Designing a nanobody against an ArnR1-like winged helix-turn-helix protein

The target is an ArnR1-like winged helix-turn-helix domain-containing protein from Thermoprotei, possibly a single domain of it.

Target sequence: MDKRSNSISIDLNVIFRILDVISDQQPHIVNEITAKAGLSKATAVKYIPLLELLGLVEIRGRKPKRVLITEKGLRIYTEMLKLYGLLGIQVP

Starting nanobody, numbered sequentially rather than by an antibody scheme: QVQLVESGGGLVQAGGSLRLSCAASGSRHRFYEMGWYRQAPGKQRELVAAIDIFGNEKYADSVKGRFTLSRDNAKNTVYLQMNSLKPEDTAVYYCNVETPGSYWGQGTQVTVSS

All structures and binding outcomes here are computed, and none was measured in an experiment.

The first mutant changes T to Y at position 99, in the binder's CDR3, and is predicted to bind about as well as the start. T99 has no stable partner, whereas the tyrosine reaches target K82. However, binder H29 loses its hydrogen bond to target D20 and its contact with F16 and L81, so gains and losses may cancel. The start remains the working design.

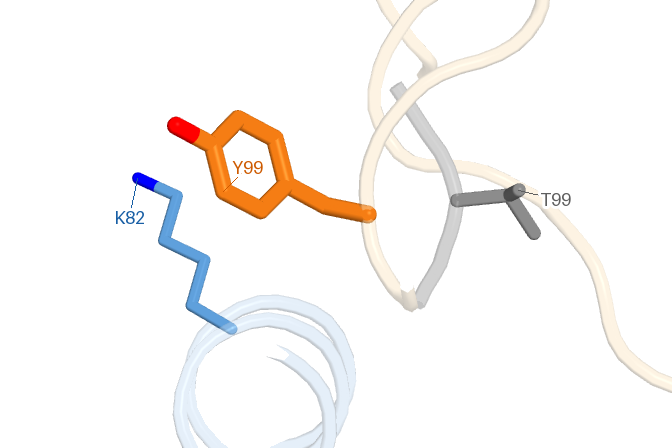
T to Y at position 99 beside target K82, with the old side chain gray, the new one orange and target residues blue. Dashes in these pictures mark polar contacts in a single prediction; the discussion ignores those that don't recur across predictions.

Changing H to F at position 29, in CDR1, is predicted to be harmful. The histidine lies against target F16, L81 and V91 and hydrogen-bonds to D20, a bond the phenylalanine ring cannot make. That loss may matter, but the mutant cannot be placed reliably on the target, so the cause is uncertain. The edit is dropped.

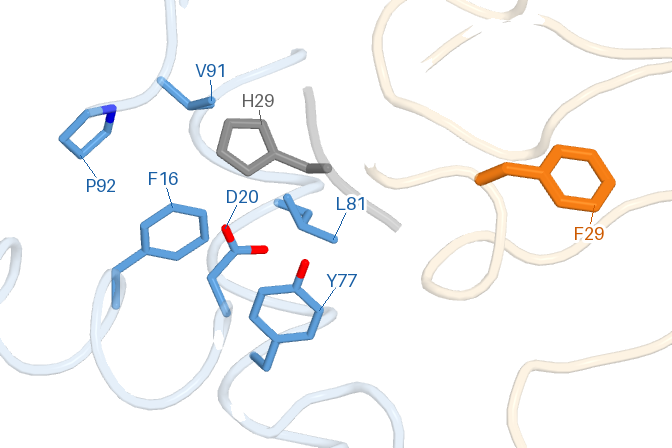
H to F at position 29, overlaid on the earlier pose, with target F16, D20, Y77, L81, V91 and P92.

A mutant combining R to L at position 30, I to L at position 53 and F to Y at position 54 comes out behind in the prediction. Binder R30 hydrogen-bonds to target S23, which a leucine side chain cannot do. In CDR2, I53 touches target L74 and T78, and F54 covers E71, L74 and R75. The mutant has no dependable modelled pose, no edit can be singled out, and none is kept.

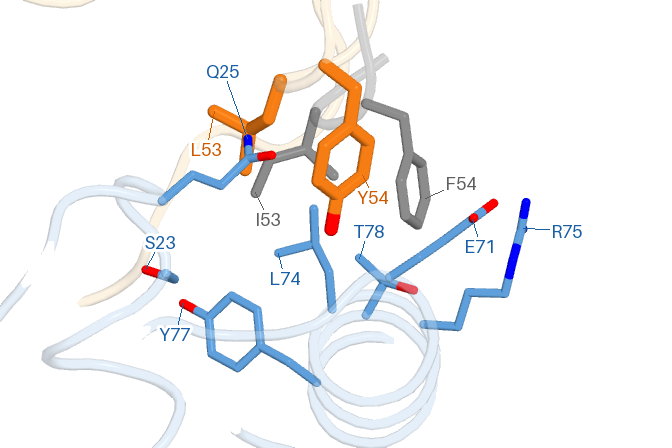
I to L at position 53 and F to Y at position 54, overlaid on the earlier pose, near target L74, R75 and T78.

With R to N at position 28, R to L at position 30 and Y to R at position 32, the nanobody is predicted to bind worse. Binder R28 only grazes the target, but Y32 rests against target T78, L81 and K82. An arginine there would bring positive charge near K82, a possible liability. The mutant's placement is too uncertain to confirm this, and the working design stands.

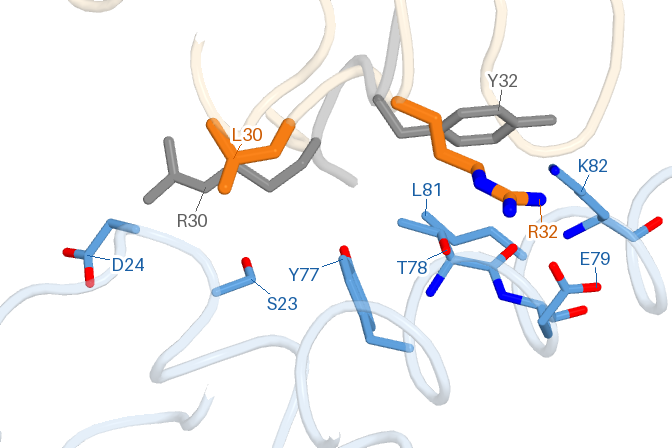
R to L at position 30 and Y to R at position 32, overlaid on the earlier pose, near target S23, Y77 and K82.

The combination of F to L at position 54, T to Y at position 99 and P to A at position 100 is predicted to bind far better. L54 retains the phenylalanine's contacts with target E71, L74 and R75. Y99 takes over target L81 and V91, previously covered by the proline, while A100 meets target Y84. Since Y99 alone made little difference, its neighbor may decide where the ring can settle, though this mutant isolates no edit. It becomes the working design.

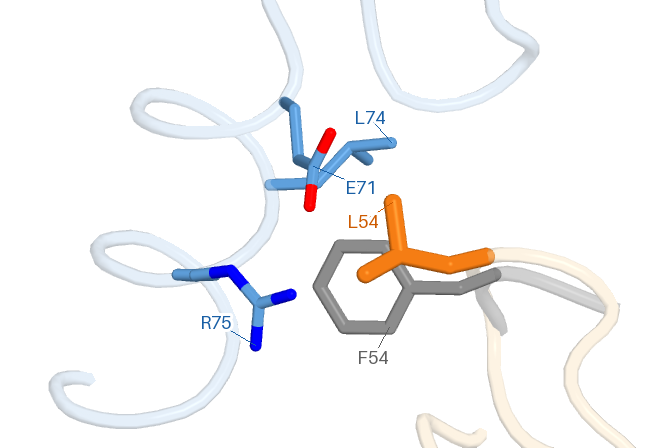
F to L at position 54, with target E71, L74 and R75.

Changing H to S at position 29, R to H at position 30 and A to Y at position 100 is predicted to be damaging. S29 loses the histidine's hydrogen bonds to target D20 and the P92 backbone, while H30 bonds to target S23. Y100 spreads across target F16, L81, Y84, I89 and Q90, but binder Y99 loses target V91. A broader footprint at one position does not ensure a better design, and these edits are discarded.

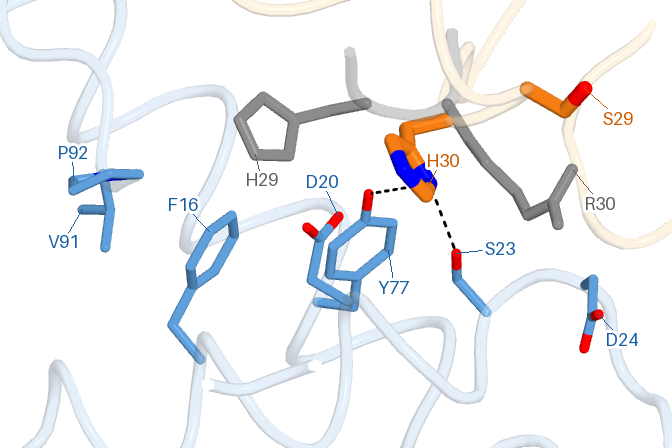
H to S at position 29 and R to H at position 30, near target D20, S23, Y77 and P92.

The single edit Y to N at position 32 is predicted to be harmful. Asparagine still touches target T78 and L81 but falls short of K82, and binder residues 29 and 30 lose hydrogen bonds to the target. The aromatic ring may both cover this helix and steady CDR1. Y32 stays.

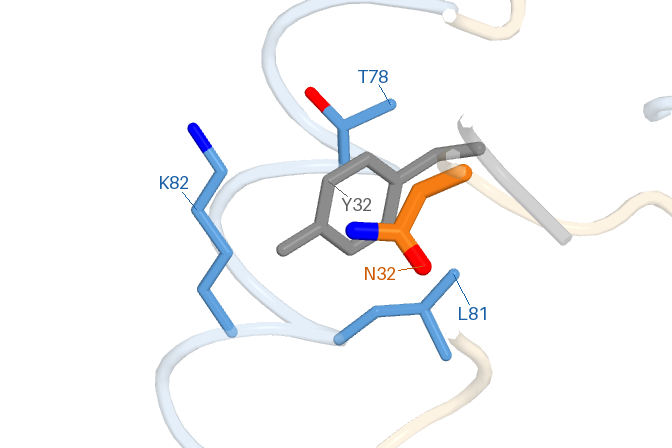
Y to N at position 32, with target T78, L81 and K82.

Y to A at position 32 also comes out behind in the prediction. Alanine reaches only target T78, and the backbone of binder I53 loses a hydrogen bond to target Q25. Both smaller replacements fare worse, suggesting that the tyrosine's reach matters, and it is again retained.

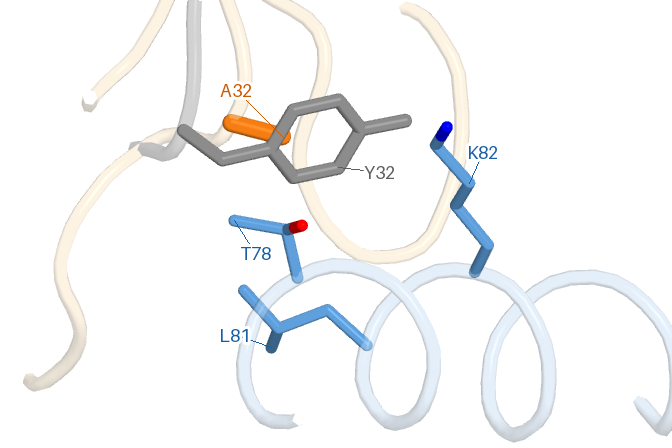
Y to A at position 32, with target T78, L81 and K82.

Changing R to S at position 30 is predicted to be helpful. In the working design, the arginine lies along target S23 and D24 while its backbone bonds to Y77. Serine keeps that bond and hydrogen-bonds to both the side chain and backbone of target S23. A short polar group seems to suit this spot, even though binder H29 loses several contacts. S30 enters the working design.

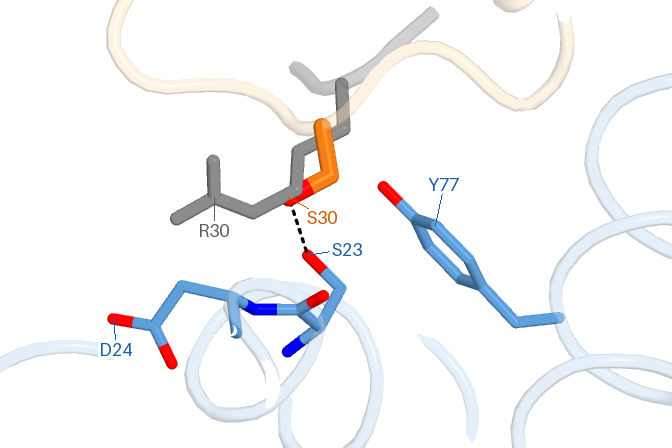
R to S at position 30, with target S23, D24 and Y77.

With L to G at position 54, the mutant is predicted to bind worse. Glycine has no side chain to replace the leucine's contact with target E71, L74 and R75. This probably uncovers a nonpolar patch formed by L74 and the carbon stems of its charged neighbors. L54 is kept.

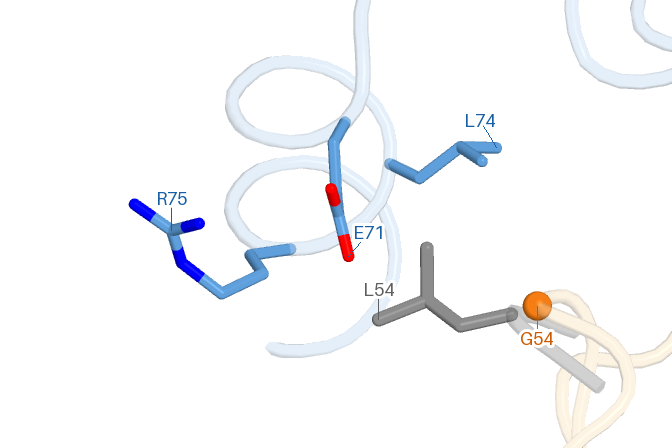
L to G at position 54, with target E71, L74 and R75.

S to Y at position 30 comes out far behind in the prediction. Tyrosine touches target S23 and D24 but loses the hydrogen bonds to S23 and Y77. Its bulky ring presumably prevents the close approach those bonds need, and serine remains.

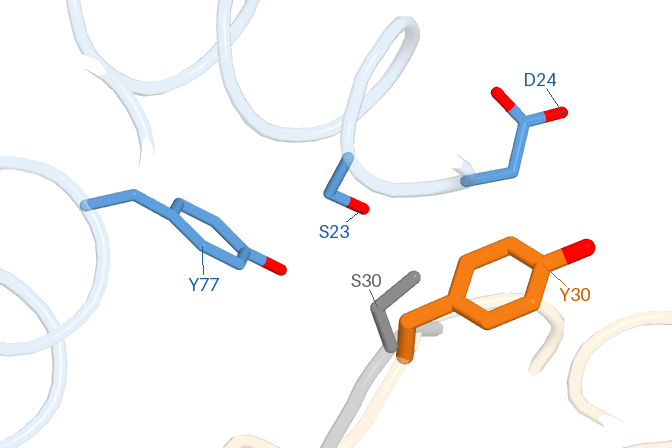
S to Y at position 30, with target S23, D24 and Y77.

The edit H to G at position 29 is predicted to be advantageous. By now the histidine contributes only a hydrogen bond to target D20, which glycine supplies through its backbone. Binder R28 also gains contact with target R17 and a salt bridge to D20. Glycine's small size and flexibility may let the loop bring this arginine into play. The mutant becomes the working design.

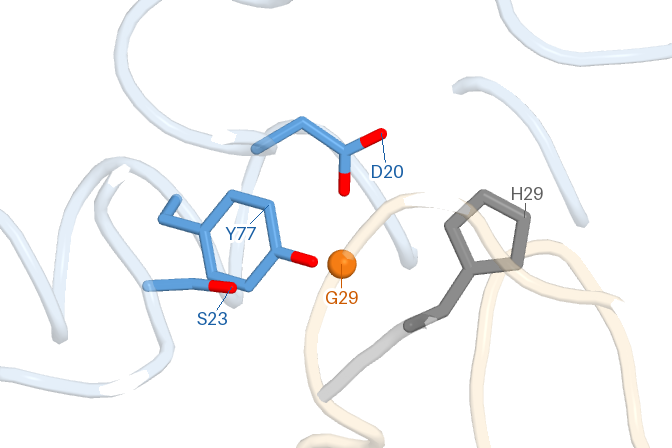
H to G at position 29, with target D20, S23 and Y77.

S to T at position 30 is predicted to be harmless, with no clear gain. Threonine also has a hydroxyl close to the backbone and preserves the hydrogen bonds to target S23 and Y77, although binder R28 loses some packing. The working design keeps serine.

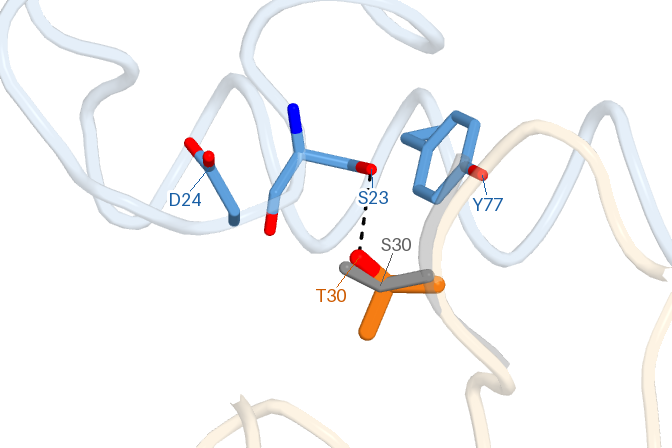
S to T at position 30, with target S23, D24 and Y77.

A mutant with R to K at position 28, I to L at position 53 and A to V at position 100 is predicted to bind worse. Lysine keeps the charge but loses the salt bridge to target D20 and a hydrogen bond to the P92 backbone. L53 preserves the contacts with target Q25, L74 and Y77, and V100 adds target V91. The contacts point toward position 28, without isolating it. None of the edits is adopted.

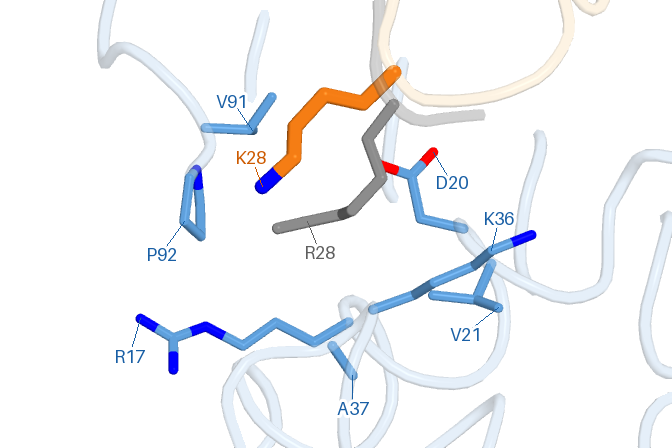
R to K at position 28, near target R17, D20, V21 and P92.

Together, R to K at position 28, Y to T at position 99 and A to V at position 100 are predicted to be very damaging. K28 again only skims the target. T99 gives up the tyrosine's hydrogen bond to target D20 and its close fit against L81 and V91, and binder G29 also loses D20. V100 touches target Y84 and V91, apparently without compensating. The working design is unchanged.

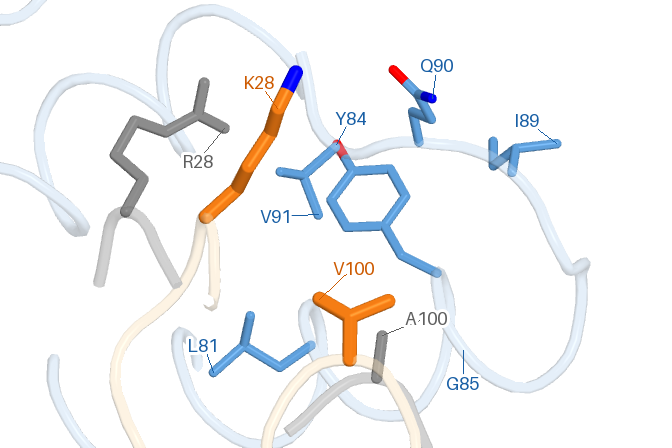
R to K at position 28 and A to V at position 100, with the old binder overlaid on the new pose, near target L81, Y84 and V91.

Changing R to G at position 28, I to T at position 53 and A to P at position 100 leaves the mutant far behind in the prediction. These edits remove the side chain that pairs with target D20, shrink the one against target L74 and Y77, and stiffen CDR3. No reliable pose emerges to separate their effects, and all are dropped.

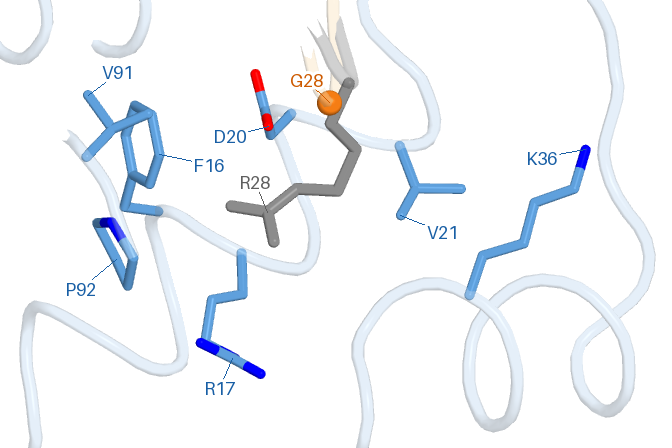
R to G at position 28, near target R17, D20, V21 and P92.

The mutant with R to L at position 28, Y to N at position 32 and G to S at position 101 is predicted to bind far worse. Leucine cannot form a salt bridge and touches target K36 instead of D20. N32, already unfavorable alone, again misses target K82, while S101 loses the glycine's faint contact with target G85. This mutant is set aside.

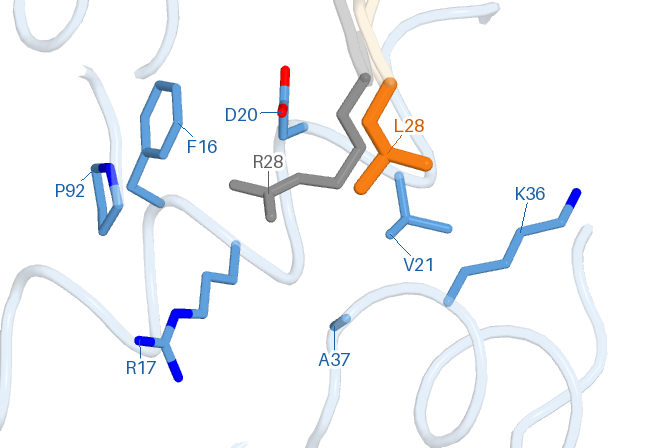
R to L at position 28, near target R17, D20 and K36.

Combining R to K at position 28, S to G at position 30 and L to D at position 54 is predicted to be strongly harmful. K28 lacks the salt bridge, and G30 bonds to target S23 and Y77 only through its backbone. D54 scarcely reaches target L74 and puts a negative charge near the patch beside E71. Each edit could contribute, and none is carried forward.

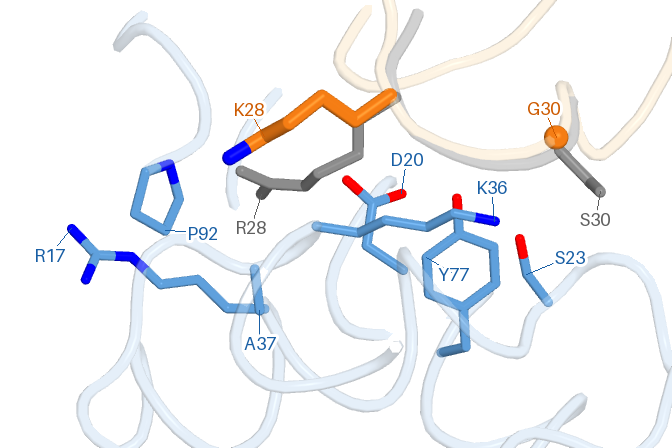
R to K at position 28 and S to G at position 30, near target D20, S23 and Y77.

On its own, A to P at position 100 is predicted to bind far worse. Proline adds target L81, G85 and V91 to the alanine's contact with Y84, and binder framework residues N73 and A74 newly touch the target. These gains do not explain the result, though proline's rigid backbone may strain CDR3. Alanine stays, and the reversal suggests that removing this proline contributed to the earlier large gain.

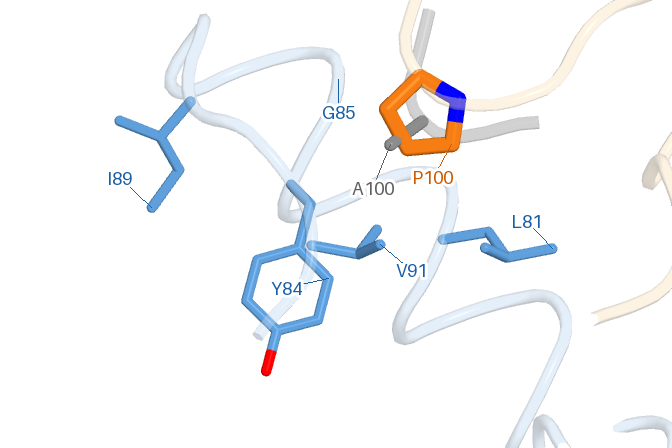
A to P at position 100, with target L81, Y84, G85, I89 and V91.

The best design overall carries G29, S30, L54, Y99 and A100. It has a confidently modelled interface and is predicted to bind far better than the start.

Final sequence: QVQLVESGGGLVQAGGSLRLSCAASGSRGSFYEMGWYRQAPGKQRELVAAIDILGNEKYADSVKGRFTLSRDNAKNTVYLQMNSLKPEDTAVYYCNVEYAGSYWGQGTQVTVSS

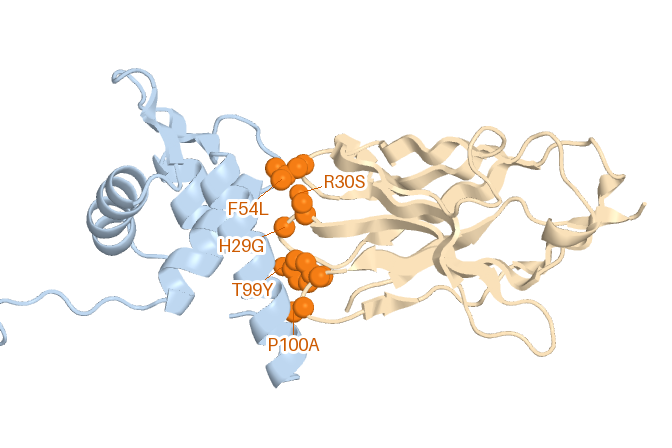
The final complex, with the target pale blue, the binder pale orange and side chains that differ from the start as orange spheres.

The predictions favor a binder that meets target D20 and S23 with closely placed polar groups. In CDR1, this means arginine at position 28 for the salt bridge, despite nearby target R17, glycine at 29, and serine or threonine at 30. Along the target's helical surface from E71 to Y84, they favor an aromatic residue at binder position 32 and aliphatic ones at 53 and 54. In CDR3, they favor tyrosine at 99, covering target L81 and V91 and bonding to D20, beside a small alanine at 100.

The predictions argue against phenylalanine at binder position 29, tyrosine at 30, small residues at 32, glycine at 54 and proline at 100. Every mutant replacing R28 also falls behind, though always with other edits present. Extra contact alone is a poor guide on this target, where some of the predicted gains come from smaller side chains that appear to let the loops fit more closely.